# Mutational analysis of a minibinder against FliW

The target is FliW, a bacterial flagellar assembly factor. The site combines strands and loops rich in aromatic residues with one face of a helix near the C-terminus.

Target sequence: MQLTGTRFGAMEYREQDRITLPEGLVGMPNLRQFLIADFEEKVPFRWLQSVDDPSVGFLIAEPALFEPEFSLGLTESDLRGLDVSDPEELGVFVLCTFRGSWQETTGNLMGPVLVHAGSRRGRQVIVEDSGYSTHEPLRALLSGEELEAVQRKVSQTARRQAAVESIG

Starting minibinder, 71 residues: SESMFEIFLYLIVSIHKKFGVSLEELIKEFFGPNEEDFENFAKQLGLEVTAEQFYQALLEMLEEMLKEEEQ

Predicted complex (target, then binder):
């Protein structure tokens, strides 16, 4: 099956790849069918794609990317409708928001999305009075060595660009 | 541990490979789209380069990462 009109063009999927959020997302209760696209292992992000509205999708990540000490106290009400006997089978994700650069990327740690892979059902829960925010900043950043390497590569490219322009 | 900047570049490469979106479009989505956005990012990194130079450096780094993954 093919989903067209997404931010990334067309996405191929199988019916068994669908994830159902019976209550949708906060503010979008009518978006109930989703896909999750995985990336390569070294990439700590995934893509949550609405099937109901192809223009709607989110970068998602595990909460530890933003807060290593993240802890979620789940109640039976939080698990209602997930058809799970064991909360250890749950994936926990936070929606990420971009502001045009990774420096402005934030995670909604107040509203994590729970997904059970076996039942293929999920729910967005609200973590009240946790001290978490809807805009937790992405943790830092470049090390001194990594920053120097980036600066070196950029400087090398700039010197090559200047040389090409002087020749041409 | 890997830097978040490097992880972000890997994300761009992964989106490109998985969905076929051009590296140029992805650079603009994540670092732009305006020249001011590129200049601000370069300045925060301590770089004295133009937006075009920074853009070209990002493109070269992503192209190198693509070559490394084909091994």
């Amino acid at each position: 099956m093919q989903l067209t009109g997404t931010r990334f063009g067309a996405m191929e999927y199988r019916e068994q790849d669908r994830i159902t959020l019976p209550e949708g997302l906060v503010g979008m209760p009518n978006l109930r069918q989703f896909l999750i696209a995985d990336f390569e292992e070294k990439v700590p992000f995934r893509w949550l794609q609405s099937v109901d509205d192809p223009s709607v999708g989110f970068l998602i990540a595990e909460p530890a990317l933003f807060e290593p000490e993240f802890s979620l106290g789940l109640t039976e009400s939080d698990l209602r409708g997930l058809d799970v006997s064991d909360p250890e089978e749950l994936g926990v994700f936070v929606l990420c928001t971009f502001r045009g650069s990774w420096q402005e990327t934030t995670g909604n740690l107040m509203g994590p999305v729970l997904v059970h892979a076996g039942s293929r059902r999920g729910r967005q829960v609200i973590v009240e009075d946790s001290g978490y925010s809807t805009h937790e900043p992405l943790r830092a950043l470049l090390s001194g060595e990594e920053l120097e390497a980036v600066q070196r590569k950029v400087s090398q490219t700039a010197r090559r660009q200047a040389a090409v322009e002087s020749i041409g | 541990s890997e830097s978040m900047f490097e992880i972000f570049l890997y994300l761009i490469v992964s989106i490109h490979k998985k969905f076929g979106v051009s590296l140029e479009e992805l650079i603009k989505e994540f670092f732009g789209p305006n020249e001011e956005d590129f200049e601000n990012f370069a300045k925060q990194l301590g770089l004295e380069v133009t937006a075009e130079q920074f853009y070209q450096a990002l493109l070269e780094m992503l192209e190198e990462m693509l070559k490394e993954e084909e091994q």

All structures and outcomes here are computed, so statements about binding describe modelled interfaces that no experiment has tested. Each design mutates the baseline, the best binder up to that point.

## Val21→Ala

Val21→Ala is predicted to bind better and becomes the baseline. This binder loop residue still rests against target Phe8, and their backbones now form a hydrogen bond, as do those of binder Phe19 and target Ala10. The smaller side chain probably lets the main chains approach more closely.

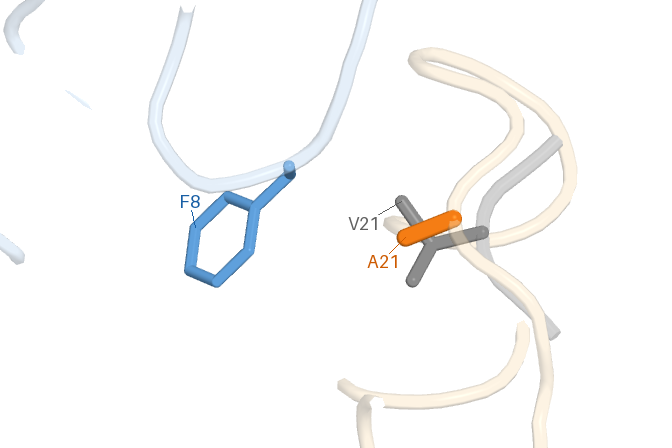
Val21→Ala beside target Phe8, with the old side chain in gray, the new one in orange and the target in blue. The close-ups each come from a single predicted structure, whose polar contacts are dashed; a bond that most other predictions lack is treated as absent in the text.

## Glu2→Met/Tyr10→Arg/Leu47→Ile

Glu2→Met/Tyr10→Arg/Leu47→Ile is comparable by the score and is not kept. Binder position 2 trades its salt bridge with target Lys42 for packing. The arginine pairs with target Glu40, in place of binder Lys17, but sits near the positive target Lys42. The isoleucine preserves the loop's contacts with target Gln151 and Val154. Gains and losses may cancel.

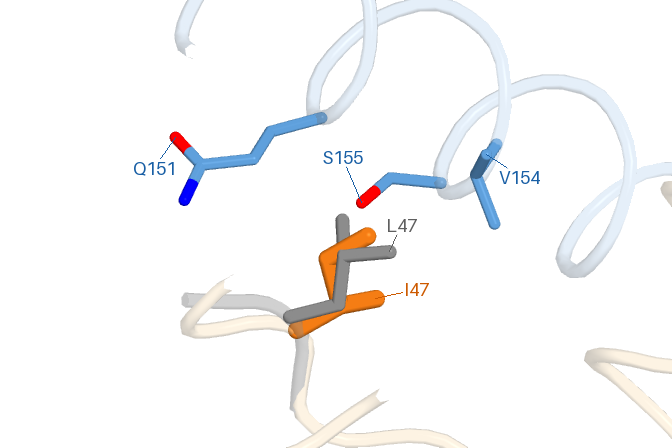
Leu47→Ile with target Gln151, Val154 and Ser155.

## Glu2→Leu

With Glu2→Leu, predicted binding is essentially unchanged, and the baseline stands. Leucine lies against target Lys42 where glutamate forms a salt bridge, suggesting that this charge pair is replaceable.

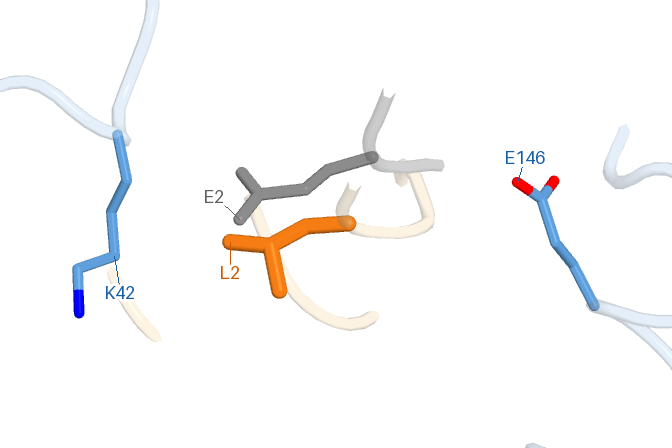
Glu2→Leu with target Lys42 and Glu146.

## Phe5→Met/Lys17→Leu/Phe30→Leu/Leu45→Val

Phe5→Met/Lys17→Leu/Phe30→Leu/Leu45→Val is predicted to bind far worse and is discarded. In the baseline, the two rings meet target Trp102, Val150 and Phe98, the lysine pairs with target Glu40, and the leucine makes a backbone hydrogen bond to target Gln151. The variant cannot be placed reliably, so its contacts are unknown, although reduced aromatic packing is a plausible cause.

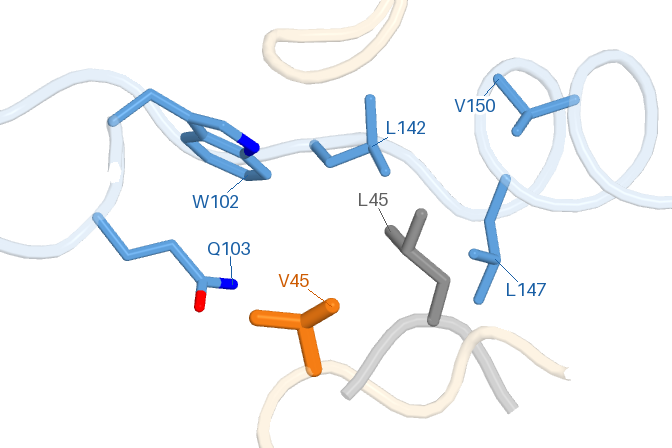
Leu45→Val, overlaid on the baseline pose, with target Trp102, Leu147 and Val150.

## Glu6→Arg/Lys17→Tyr/Phe30→Tyr/Glu64→Gln

Glu6→Arg/Lys17→Tyr/Phe30→Tyr/Glu64→Gln is far inferior by the score and is dropped. Salt bridges to target Glu40 and Lys153 disappear, the arginine finds no stable partner, and binder Phe19 loses its contacts with target Ala10 and Trp47. Binder Tyr30 reaches target Leu59 as well as Phe98, but its hydroxyl may suit these nonpolar neighbours poorly.

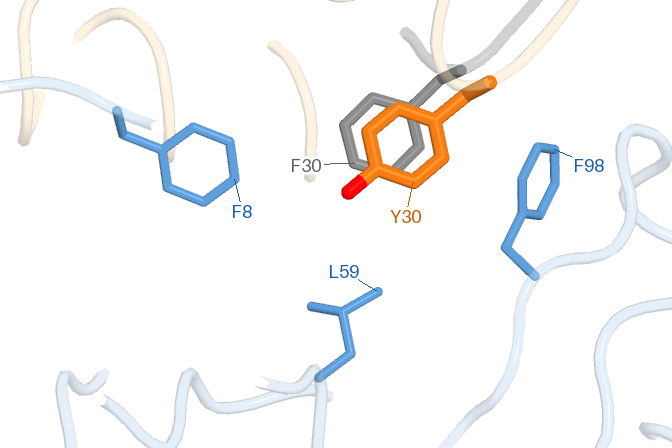
Phe30→Tyr with target Phe8, Leu59 and Phe98.

## Tyr10→His/Phe41→Asp/Glu60→Gln

Together, Tyr10→His/Phe41→Asp/Glu60→Gln are predicted to boost binding, and all are carried forward. In binder helix 3, Asp41 replaces a ring lying along target residues 100–102 with hydrogen bonds to target Ser101 and Gln103. Target Trp102 also gains a backbone bond with binder Phe30 and packing from binder Phe31, so a small polar neighbour may help seat this loop. The histidine stays against target Lys42 and the glutamine against target Thr157, though the salt bridge to target Arg160 is lost. The individual contributions cannot be separated.

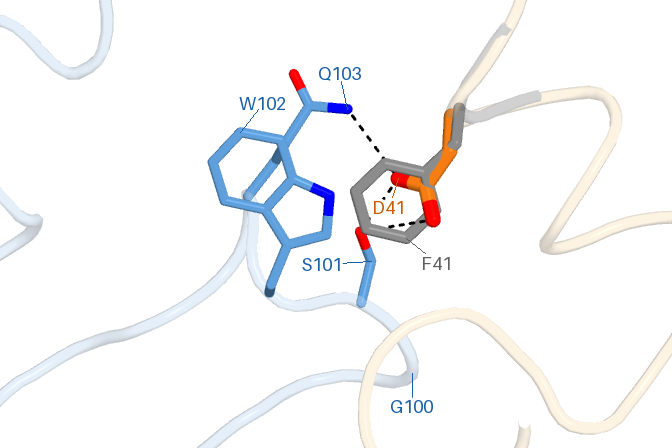
Phe41→Asp with target Gly100, Ser101, Trp102 and Gln103.

## Phe8→Leu/Phe30→Leu/Phe31→Ile/Met61→Ser

Phe8→Leu/Phe30→Leu/Phe31→Ile/Met61→Ser is predicted to diminish binding sharply, leaving the baseline in place. Binder Leu8 no longer reaches target Phe45 or Phe98, while binder positions 30 and 31 both release target Trp102. The serine, like the methionine, only grazes the target helix. The aliphatic replacements seem too small to cover this aromatic patch.

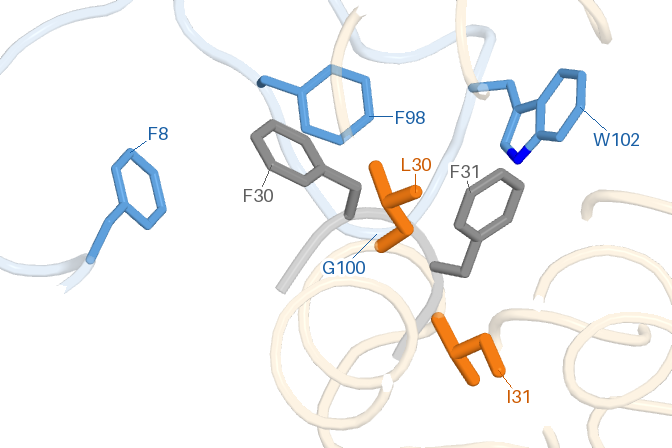
Phe30→Leu/Phe31→Ile with target Phe8, Phe98, Gly100 and Trp102.

## Phe8→Trp/Ser14→Leu/Gln44→Lys/Ala57→Asn

By the score, Phe8→Trp/Ser14→Leu/Gln44→Lys/Ala57→Asn is greatly inferior, and it is set aside. The tryptophan and leucine touch more of FliW, and the lysine pairs with target Glu104. However, binder position 57 leaves target Thr157, and the backbone bond to target Trp102 breaks. The added bulk may prop the surfaces apart.

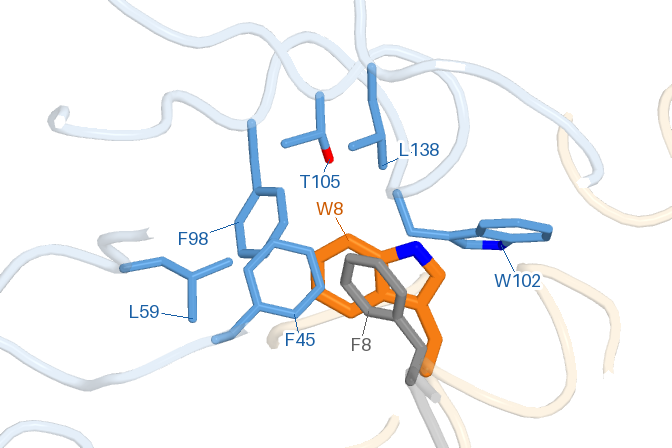
Phe8→Trp with target Phe45, Leu59, Phe98, Trp102 and Thr105.

## Met4→Tyr/His10→Arg/Phe19→Val/Glu29→Tyr

Much worse binding is predicted for Met4→Tyr/His10→Arg/Phe19→Val/Glu29→Tyr, which is not retained. Binder Phe19 nestles among target Phe8, Met11, Ala37, Phe39 and Trp47, whereas valine reaches only the first and lacks the backbone bond to target Ala10. Both tyrosines find packing partners, but position 4 leaves target Trp102 and position 29 forfeits its salt bridge with target Arg7. The underfilled pocket is a likely contributor.

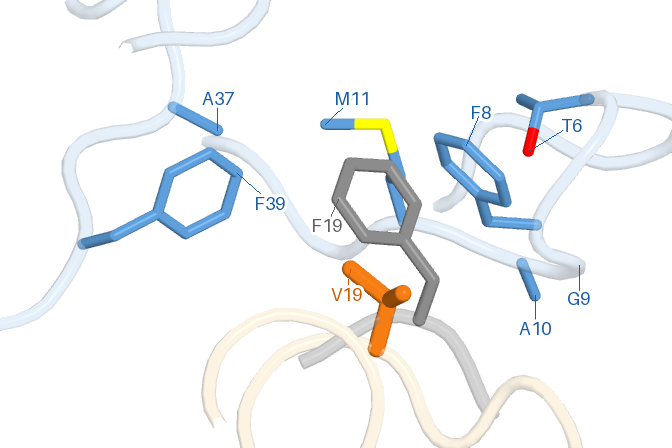
Phe19→Val with target Phe8, Ala10, Met11, Ala37 and Phe39.

## Ser3→Asn/Met4→Ile/Phe54→Tyr/Glu69→Gln

Ser3→Asn/Met4→Ile/Phe54→Tyr/Glu69→Gln is superior by the score and becomes the baseline. Binder Asn3 and Ile4 both add packing against target Leu142, while the tyrosine remains on target Val154. Binder Gln69 turns a close approach of negative charges into a hydrogen bond with target Glu40. Fuller packing and relief of repulsion may both contribute.

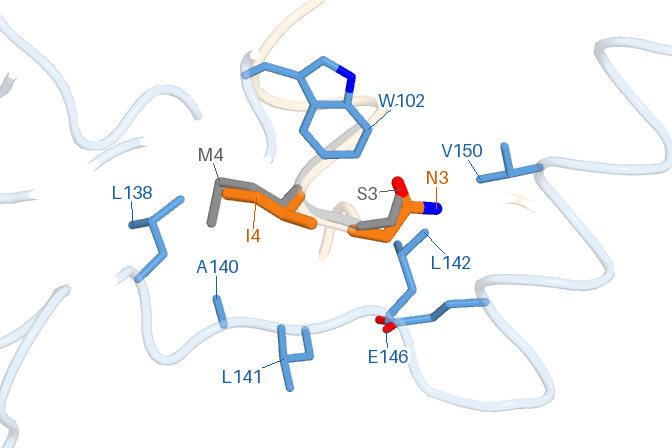
Ser3→Asn/Met4→Ile with target Trp102, Leu138, Leu142 and Glu146.

## His10→Val/Gly32→Met/Ala57→Leu/Gln60→His

His10→Val/Gly32→Met/Ala57→Leu/Gln60→His is predicted to diminish binding greatly and is discarded. Valine cannot reproduce the hydrogen bond to target Glu40, and methionine makes no lasting contact. Leucine spreads across the target helix, while binder His60 keeps target Gln161 but leaves target Thr157. The backbone bond to target Ala10 also disappears, suggesting that the binder shifts.

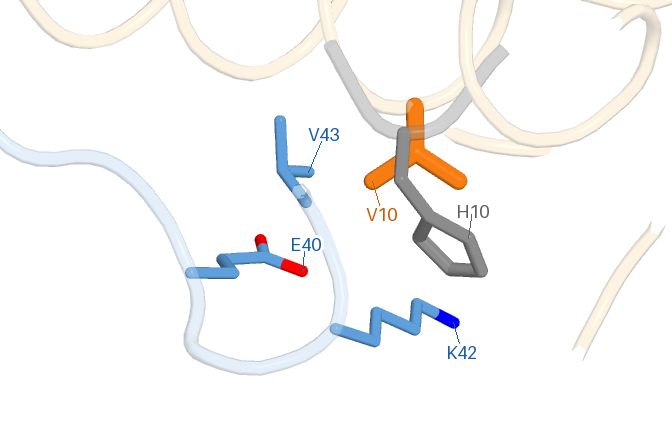
His10→Val with target Glu40, Lys42 and Val43.

## Gln53→Glu/Gln56→Lys/Lys67→Glu

Gln53→Glu/Gln56→Lys/Lys67→Glu is about level by the score, so the baseline holds. In binder helix 4, Lys56 gains a salt bridge with target Glu165 and a backbone hydrogen bond to target Gln161, while the glutamates scarcely engage FliW. Competition from water may limit the value of such peripheral bonds.

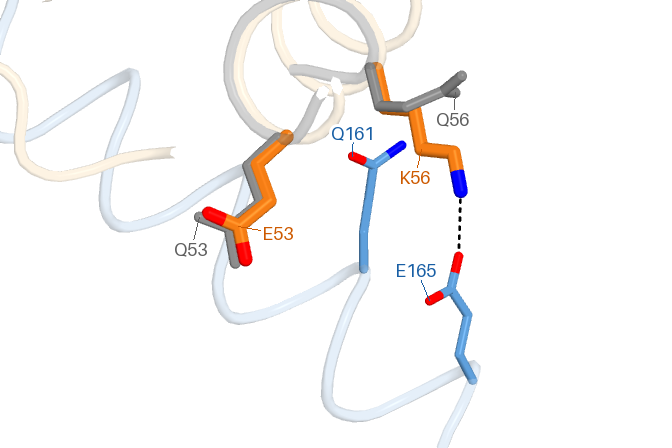
Gln53→Glu/Gln56→Lys with target Gln161 and Glu165.

## Phe5→Tyr/Phe19→Ile/Leu45→Met/Tyr54→His

The design Phe5→Tyr/Phe19→Ile/Leu45→Met/Tyr54→His is predicted to bind much worse and is dropped. Isoleucine retains only target Phe8 and Met11 in its pocket, and the backbone bonds to target Phe8 and Ala10 vanish. The histidine merely brushes target Val154, which the new tyrosine and methionine now reach. As with valine, the result suggests a need for the ring at binder position 19, without isolating it.

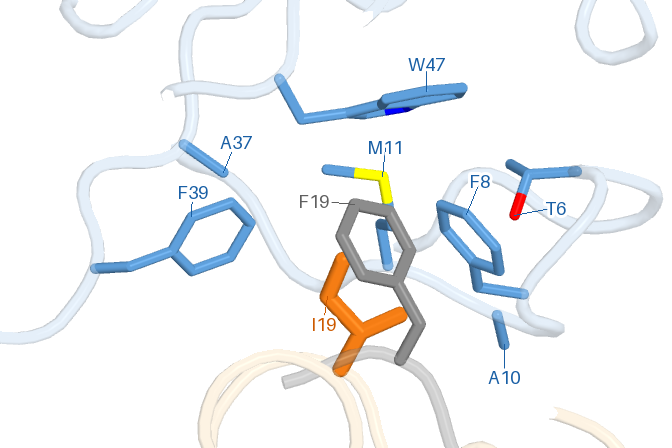
Phe19→Ile with target Phe8, Met11, Ala37, Phe39 and Trp47.

## Leu23→Met/Glu48→Asp/Gln56→Lys

Leu23→Met/Glu48→Asp/Gln56→Lys leaves predicted binding much the same and is not adopted. Binder positions 23 and 48 lack persistent target contacts before and after. The lysine again pairs with target Glu165 without evident benefit.

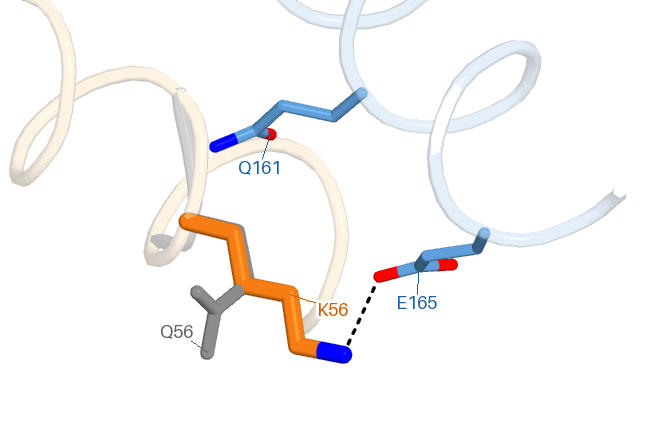
Gln56→Lys with target Gln161 and Glu165.

## Leu26→Val/Gln56→Lys/Met65→Ile

The score hardly distinguishes Leu26→Val/Gln56→Lys/Met65→Ile from the baseline, which remains. In binder helix 2, valine still reaches target Phe8, which may explain why shortening is tolerated. The salt bridge to target Glu165 recurs, and the isoleucine has no regular partner on FliW.

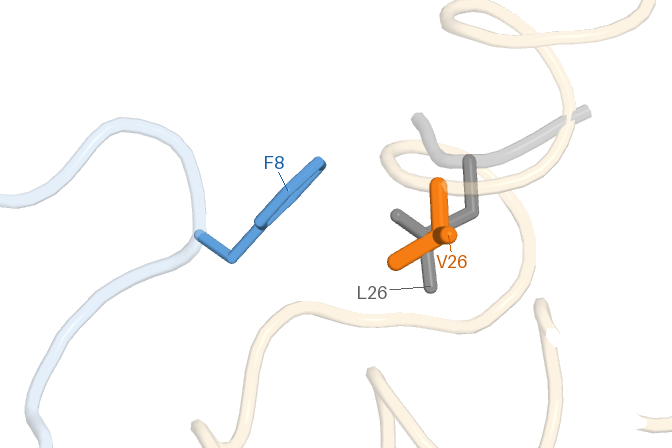
Leu26→Val with target Phe8.

## Met65→Ile

Alone, Met65→Ile is predicted to bind about equally well and is not kept. Neither side chain consistently meets FliW, in keeping with a position outside the interface.

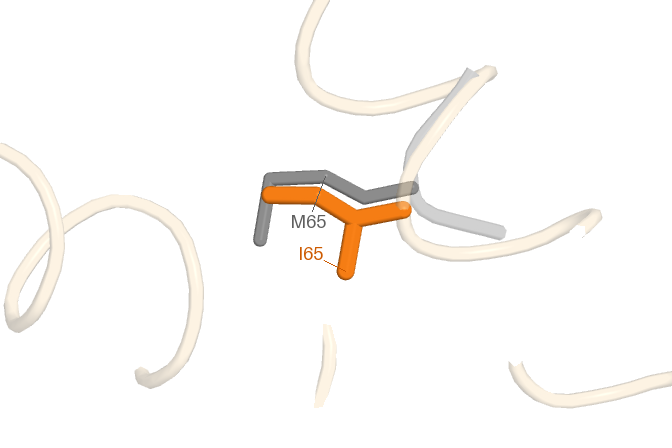
Met65→Ile, with no target residue close enough to draw.

## The resulting binder

The best design carries Ser3→Asn/Met4→Ile/Tyr10→His/Val21→Ala/Phe41→Asp/Phe54→Tyr/Glu60→Gln/Glu69→Gln. It is predicted to bind far better than the starting minibinder, and its interface is modelled with confidence.

Final sequence: SENIFEIFLHLIVSIHKKFGASLEELIKEFFGPNEEDFENDAKQLGLEVTAEQYYQALLQMLEEMLKEQEQ

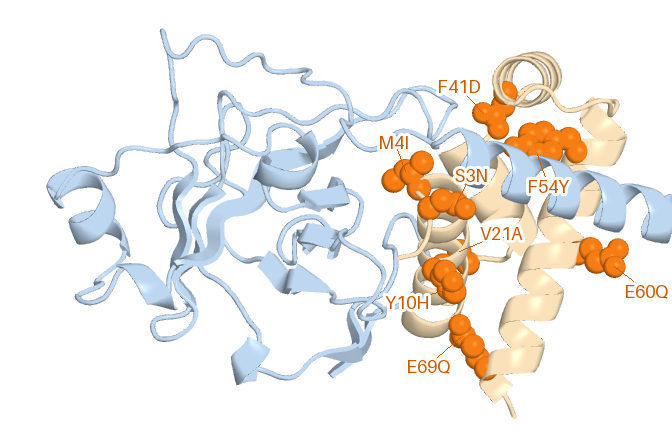
The final complex, with FliW in pale blue, the binder in pale orange and side chains that differ from the start as orange spheres.

## What FliW asks of a binder

The predictions favor an aromatic core: binder Phe5, Phe8, Phe30 and Phe31 against the patch formed by target Phe45, Phe98 and Trp102, and binder Phe19 in the pocket lined by target Met11, Phe39 and Trp47. Binder Ile4, Leu11, Leu45 and Tyr54 extend this packing. Alanine at binder position 21, the only improvement isolated to one mutation, appears to permit backbone pairing.

Around the core, the favored designs use hydrogen-bonding side chains: binder Asp41 at the target's Trp102–Gln103 loop, and binder His10 and Gln69 beside target Glu40. Salt bridges from binder positions 2 and 56 seem to add little. The predictions disfavor shrinking the core rings, enlarging binder Phe8 or Ala57, and disturbing the backbone hydrogen bonds, although each of these cautions rests on combined mutations.